User: What is the target, and where does the binder sit on it?

Target: MNIQLKVVTRENWEDALKLQVKDNQTKFVPSVAVSLAKVYIKPDGDAVEYQPFAIYNGDLMVGFVMHAVVKETTDMYWINGFIIDQKQQGNGYGKAALQESIYLIKNTFKACKEIRLTVHKDNISAKKLYESYGFQPLGHDYDGEEVYRLFV

Starting binder: GIKLEVDDEAKEKAKKVVKEVKKNFKNREEMYQQLIIEALRMVDKLRKEEEKKLEEEGADEEDEEELEEALREFFKEFLSLLKKILENN

Structure prediction before any mutation:
């Protein structure tokens, strides 16, 4: 297993659009298309920078994750749009990719003290994954999903 | 500055895009996702065209930032148009 995050570029973005979660998971996460649209729409305000990544195992694209950040803050570092392709689930790639995402944020943004994400209340498998990494609920929601944080 | 408008050619493209999306997709969620994909493709095309012009003119960092903002505004305007055409037909 050789999980790497690579920036979404003009060369790989259409391949990223082909990534699909299972049919029963579509209500839990946005499509890659919706996540990429946020780079242009900036739904959380002009100060938020959206950084999309394709998740690779070696040369194979297996998933997608996006970081939404406000530089020089201590707590505005979000992991968004995290999916593993339905054909690639069950291989440990989600756990490895989450670790890489946390590591990348910590190493890129020295001011970062905590990383945040949201998760649909019924997405039990994602909650278990995040909790296994030490993410804990904040006790409130954002845009209809539960907010979790990890101190770094 | 750089400005990318949804001109008459883009409006005709939007009509064609919506017509094909309605023909090929059955539910609203799939249609909206495909509209987003088509808007991203349009922006990618415009970016390639504008980056070529800027390279030929010797662009600087300010020109590149202006292009990014223009593409962002174009994306929002074009996607809004696609959604309006879909909702009104």
């Amino acid at each position: 297993m050789n999980i790497q995050l690579k920036v979404v570029t003009r060369e790989n973005w259409e391949d990223a659009l082909k990534l699909q979660v299972k049919d029963n998971q579509t209500k839990f996460v946005p499509s890659v298309a919706v996540s990429l649209a946020k780079v242009y729409i900036k739904p959380d305000g002009d100060a938020v920078e959206y950084q999309p990544f394709a998740i690779y195992n070696g040369d194979l694209m297996v998933g997608f994750v996006m970081h939404a950040v406000v530089k020089e803050t201590t707590d505005m570092y979000w992991i968004n749009g995290f999916i593993i392709d339905q054909k690639q689930q069950g291989n440990g790639y989600g756990k490895a990719a989450l670790q890489e995402s946390i590591y990348l944020i910590k190493n890129t943004f020295k001011a970062c003290k905590e990383i945040r994400l949201t998760v649909h209340k019924d997405n039990i498998s994602a909650k278990k994954l995040y909790e296994s990494y030490g993410f804990q609920p904040l006790g409130h929601d954002y845009d209809g999903e539960e907010v979790y944080r990890l101190f770094v | 500055g750089i400005k990318l408008e949804v001109d008459d050619e883009a409006k005709e493209k939007a009509k064609k895009v919506v017509k094909e999306v309605k023909k090929n997709f059955k539910n609203r969620e799939e249609m909206y996702q495909q509209l987003i994909i088509e808007a991203l493709r349009m922006v990618d095309k415009l970016r390639k065209e504008e980056e070529k012009k800027l390279e030929e003119e010797g662009a600087d960092e300010e020109d590149e930032e202006e292009l990014e903002e223009a593409l962002r505004e174009f994306f929002k305007e074009f996607l809004s148009l696609l959604k309006k055409i879909l909702e009104n037909n």

Reply: The target is a GNAT family N-acetyltransferase. Its mostly helical site includes R10, W13, E14, L17 and much of the stretch from S31 to K42. The 89-residue minibinder meets it with helices 2 and 3. All structures and outcomes here are computed, with no experimental measurement behind them.

User: What is the net effect of swapping R41Y+E51K into the binder?

Reply: A large predicted loss in binding. Binder R41 rests against target W13 and forms a salt bridge with E14, while binder E51 pairs with target R10. Removing both charge pairs may be responsible, but the variant cannot be placed reliably, so its contacts are unknown. The start remains the current lead.

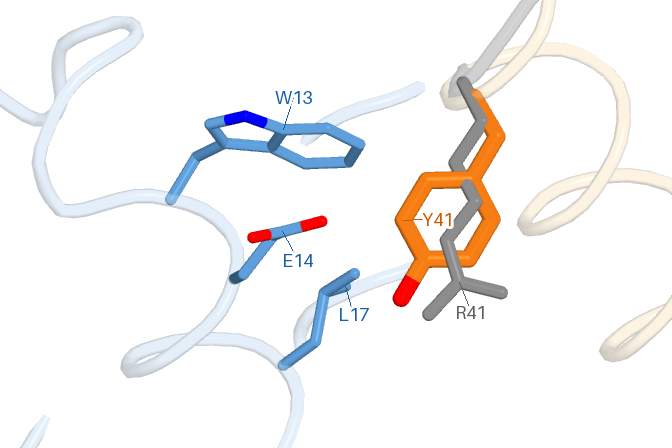
R41Y beside target W13, E14 and L17, with the old side chain gray, the new one orange and target residues blue. Throughout, dashed lines are the polar contacts of just the one model drawn; the description keeps to bonds found in a majority of the models.

User: Is V17I+K48D going to bind worse?

Reply: No, it is predicted to bind better, and becomes the current lead. On helix 2, aspartate replaces a lysine lying against the target's positive R10, and forms a salt bridge there as binder E51 loses its own. Binder L40 also gains contact with target L36. Charge matching is a plausible cause, though I17, on helix 1 without lasting target contact, may contribute.

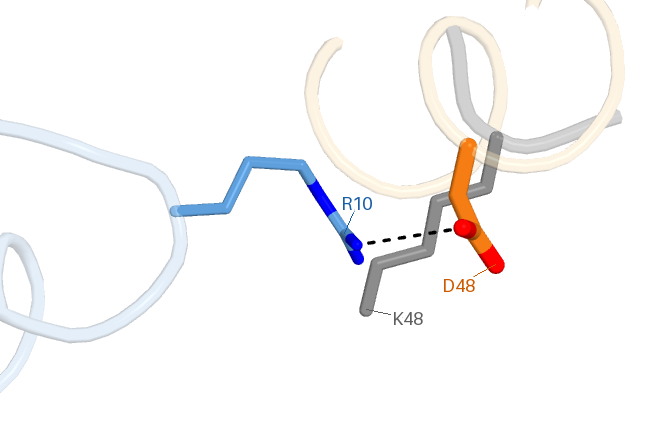
K48D beside target R10.

User: How would Q33E change engagement with the target?

Reply: It strengthens predicted engagement and joins V17I+K48D in the current lead. Both glutamine and glutamate hydrogen-bond from helix 2 to target S31. A charged acceptor may make that bond stronger, though the contacts alone do not explain the gain.

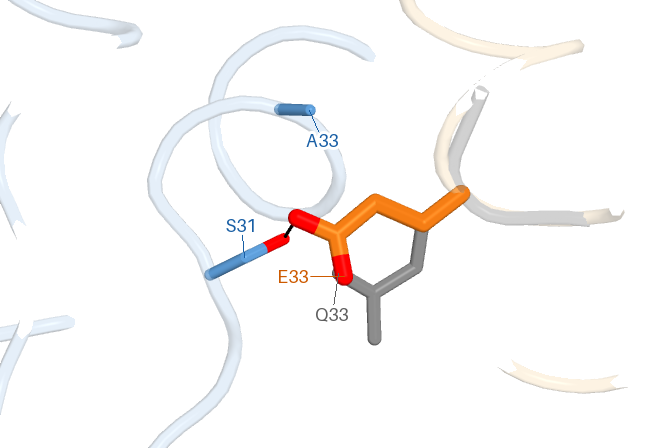
Q33E with target S31 and A33.

User: Would you expect R41I+D44K to loosen the hold?

Reply: Yes, the modelled hold loosens greatly. In the current lead, binder R41 and D44 both touch target W13 and pair with target E14 and R10, respectively. Isoleucine cannot form a salt bridge, and lysine could repel R10, but no dependable bound structure emerges to check this.

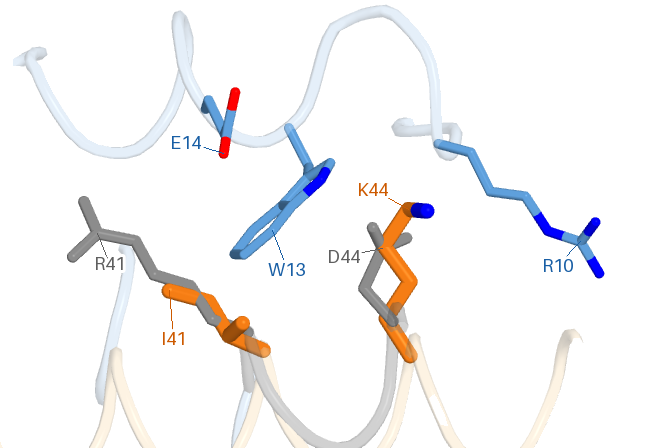
R41I+D44K with target R10, W13 and E14.

User: After F75M, does it bind more or less avidly?

Reply: Apparently neither; predicted binding is about the same, so F75 stays. From helix 3, its ring lies against target A37, Y40 and I41. Methionine keeps the first two contacts, suggesting that a flexible hydrophobic chain covers enough of this patch.

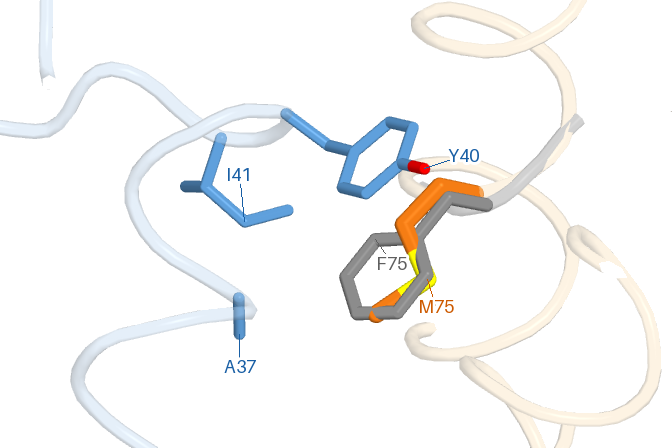
F75M with target A37, Y40 and I41.

User: What does D48K+L86F do to binding overall?

Reply: It gives a predicted net loss. Lysine only grazes target R10, and binder positions 44 and 48 both lose their salt bridges to it, although E51 regains one. Binder position 86, on helix 3, has no stable target contact either way, so the charge reversal is the likelier cause.

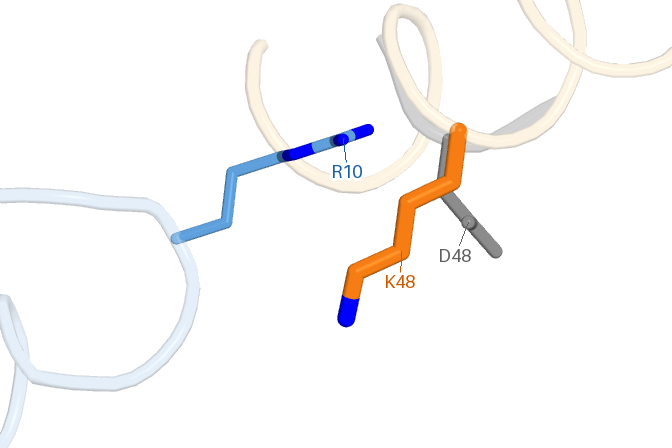
D48K near target R10.

User: Will the D48Y+R72Y design bind worse?

Reply: No, about equally in the prediction, and the current lead stands. Binder Y48 lies against target R10 without a salt bridge, while binder R47 loses touch with R10. On helix 3, Y72 keeps contact with target Y40 and meets target K42 without arginine's like charge. The effects may cancel, or both may be small.

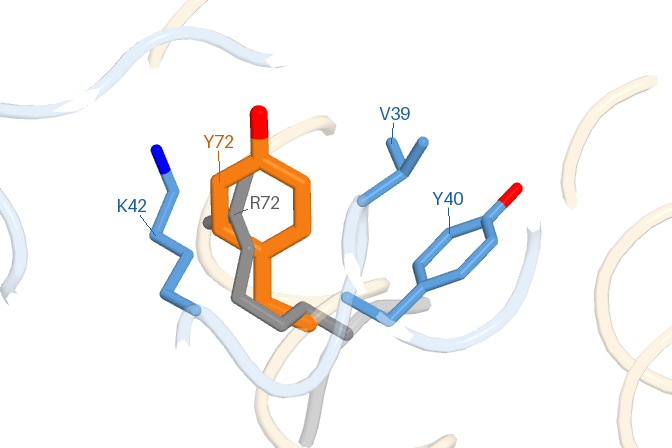
R72Y with target V39, Y40 and K42.

User: How does K13I+D48K affect engagement?

Reply: It sharply weakens predicted engagement. Again lysine gives up the salt bridge and hardly reaches target R10, which pairs with binder E51. Binder position 13, on helix 1, makes no consistent target contact before or after. Lysine at 48 looks unfavorable, but the contacts do not explain why this design fares worse than D48K+L86F.

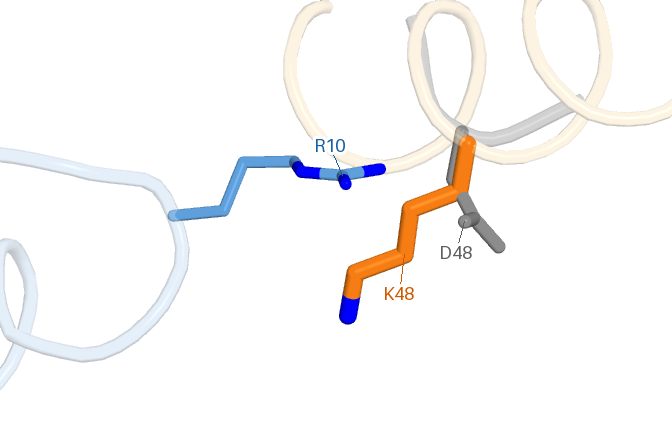
D48K alongside target R10.

User: Would L40F+R41K loosen the binder's grip?

Reply: Yes, the computed grip is far looser. Binder L40 nestles among target W13, L36 and Y40, and phenylalanine adds A37. Binder K41 keeps target W13 but loses the E14 salt bridge. Nearby, binder D44 loses its packing against W13, and binder R47 sits close to the like charge of target R10. The larger ring may disturb the fit, though this design cannot separate the swaps.

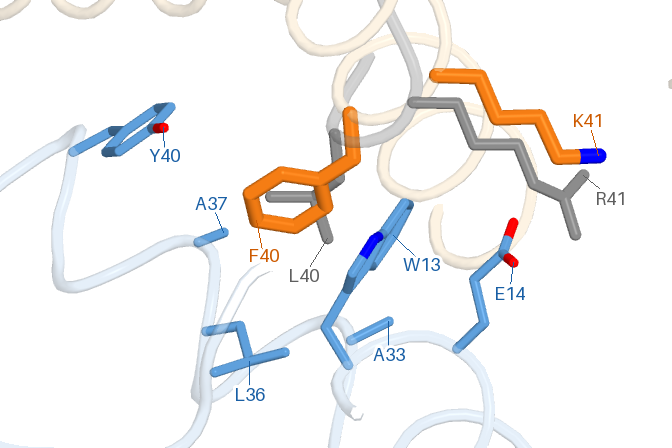
L40F+R41K among target W13, E14, L36, A37 and Y40.

User: With V43F, is binding more or less avid?

Reply: Much less avid, the prediction suggests. Both side chains reach target Y40 from helix 2, and binder R47 loses contact with target R10. That small change hardly explains the drop; perhaps a space that suits valine is too tight for a ring.

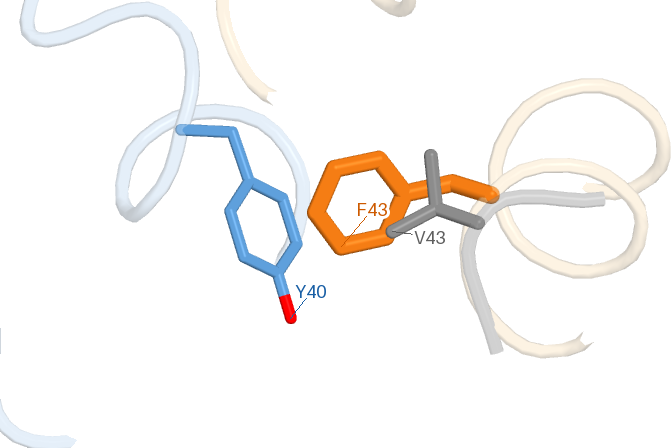
V43F beside target Y40.

User: What is the net result of E33A+R47A?

Reply: A large loss in predicted binding. The alanines remove hydrogen bonds to target S31 and Y40. Binder A33 instead touches target A33 and V34, while binder A47 just brushes target R10. The binder shifts, its E30 picking up S31 and its L40 leaving target L36 and Y40. One or both original bonds probably help position helix 2.

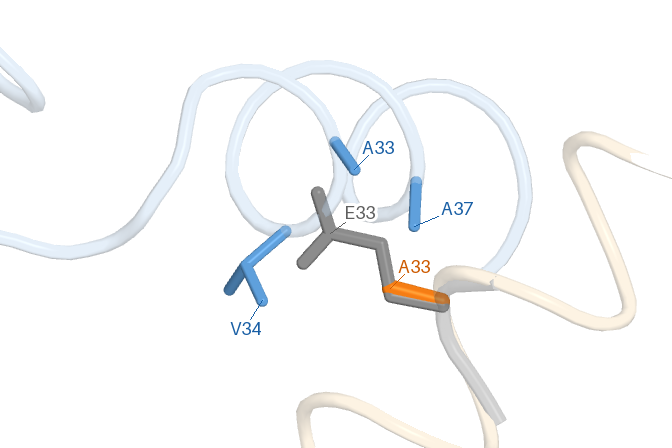
E33A with target A33, V34 and A37, the old binder laid onto the new pose.

User: Is R41K+A70E going to bind worse?

Reply: No, it is expected to bind about equally, and is not carried forward. Lysine stays against target W13 without bridging to E14, and binder position 70, on helix 3, has no persistent target contact in either form. That salt bridge thus seems dispensable here, which points toward L40F in the earlier L40F+R41K loss.

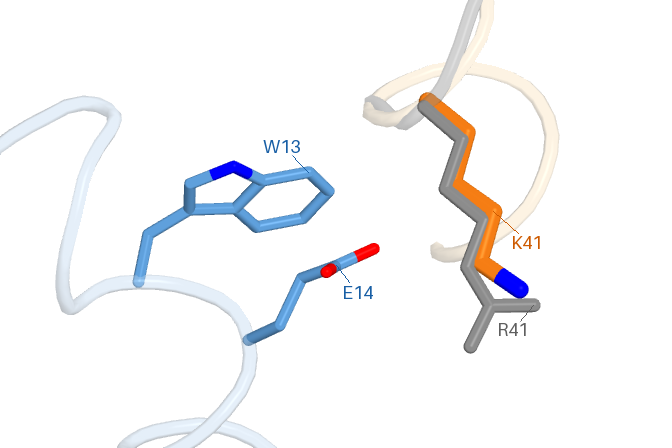
R41K with target W13 and E14.

User: How would D48Y+E51R change engagement?

Reply: It strengthens modelled engagement, making this the current lead. Tyrosine lies against target R10, giving up aspartate's salt bridge, and binder R47 loses its R10 contact. An aromatic face can interact favorably with arginine, which may compensate. However, D48Y+R72Y brings no gain, and neither E51 nor R51 holds a target contact here, so the source of the improvement is unclear.

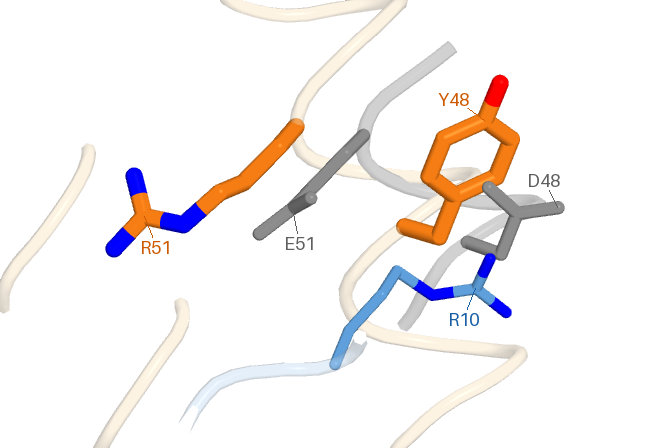
D48Y+E51R with target R10.

User: Should I expect I36M+R41M to loosen the hold?

Reply: Yes, the predicted hold is much looser. At binder position 36, on helix 2, contact moves from target A33 to V34. Binder M41 still touches target W13 but offers E14 no charge. Either the altered packing or the missing positive charge could be responsible.

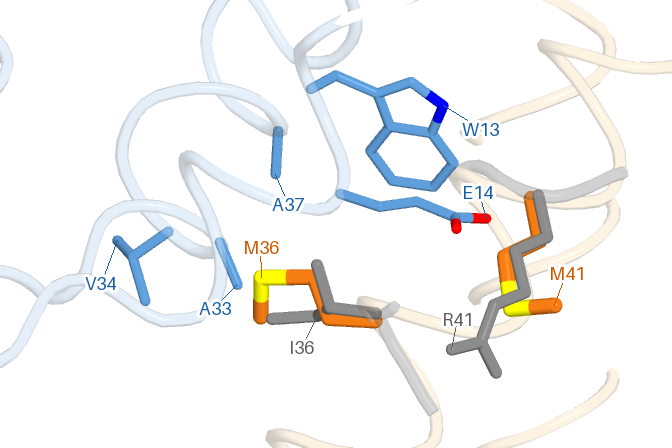
I36M+R41M with target W13, E14, A33 and V34.

User: After R41F+R47Y, does it bind more or less avidly?

Reply: Far less avidly, by prediction. Phenylalanine meets target W13 and E14, setting a nonpolar ring where a salt bridge was. Binder Y47 touches target R10 but lacks arginine's hydrogen bond to target Y40. Binder D44 trades packing against R10 for a backbone hydrogen bond, apparently too little to offset the lost polar contacts.

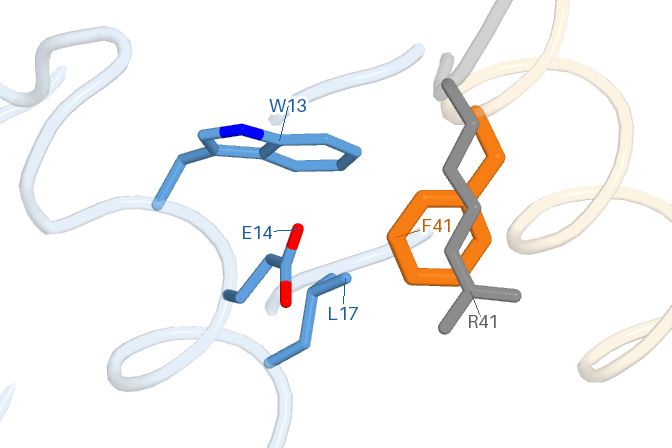
R41F with target W13, E14 and L17.

User: What is the net effect of E33Y+R41I?

Reply: A large predicted loss. The swaps replace the glutamate bonded to target S31 and the arginine that meets target W13 and E14. The variant's placement is too uncertain to describe new contacts or divide the blame.

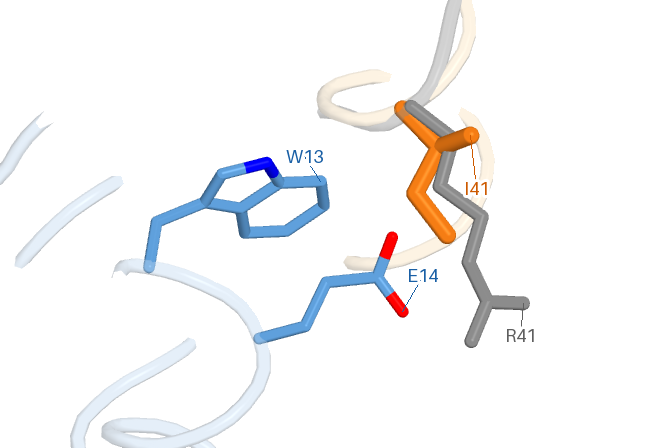
R41I with target W13 and E14, the variant laid onto the earlier design's pose.

User: Which design comes out best overall?

Reply: The one carrying V17I+Q33E+K48Y+E51R relative to the start. It is predicted to bind far better than the starting binder, with a confidently modelled interface.

Final binder: GIKLEVDDEAKEKAKKIVKEVKKNFKNREEMYEQLIIEALRMVDKLRYEERKKLEEEGADEEDEEELEEALREFFKEFLSLLKKILENN

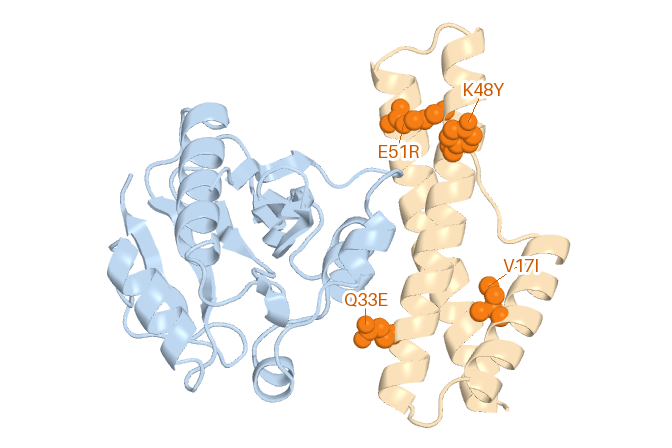
The final complex, with the target pale blue, the binder pale orange and side chains that differ from the start as orange spheres.

User: So what does this target want from a binder?

Reply: The predictions favor a hydrophobic center with polar partners around it. Binder I36, I37, L40 and V43 cover target W13, L17, A33, L36 and Y40. Helix 3 adds R72, K76 and a hydrophobic residue at 75, where phenylalanine and methionine do similarly.

Around that center, they favor glutamate at 33 for target S31, a positive side chain at 41 near target W13 and E14, and arginine at 47 for target Y40. Facing target R10, they favor keeping D44, with aspartate or tyrosine at 48.

They disfavor phenylalanine at 43 and probably 40, uncharged residues at 41, lysine at 44 or 48, and trimming both 33 and 47 to alanine. Most of these preferences come from paired swaps, so they are less certain than the single-swap results at 33, 43 and 75.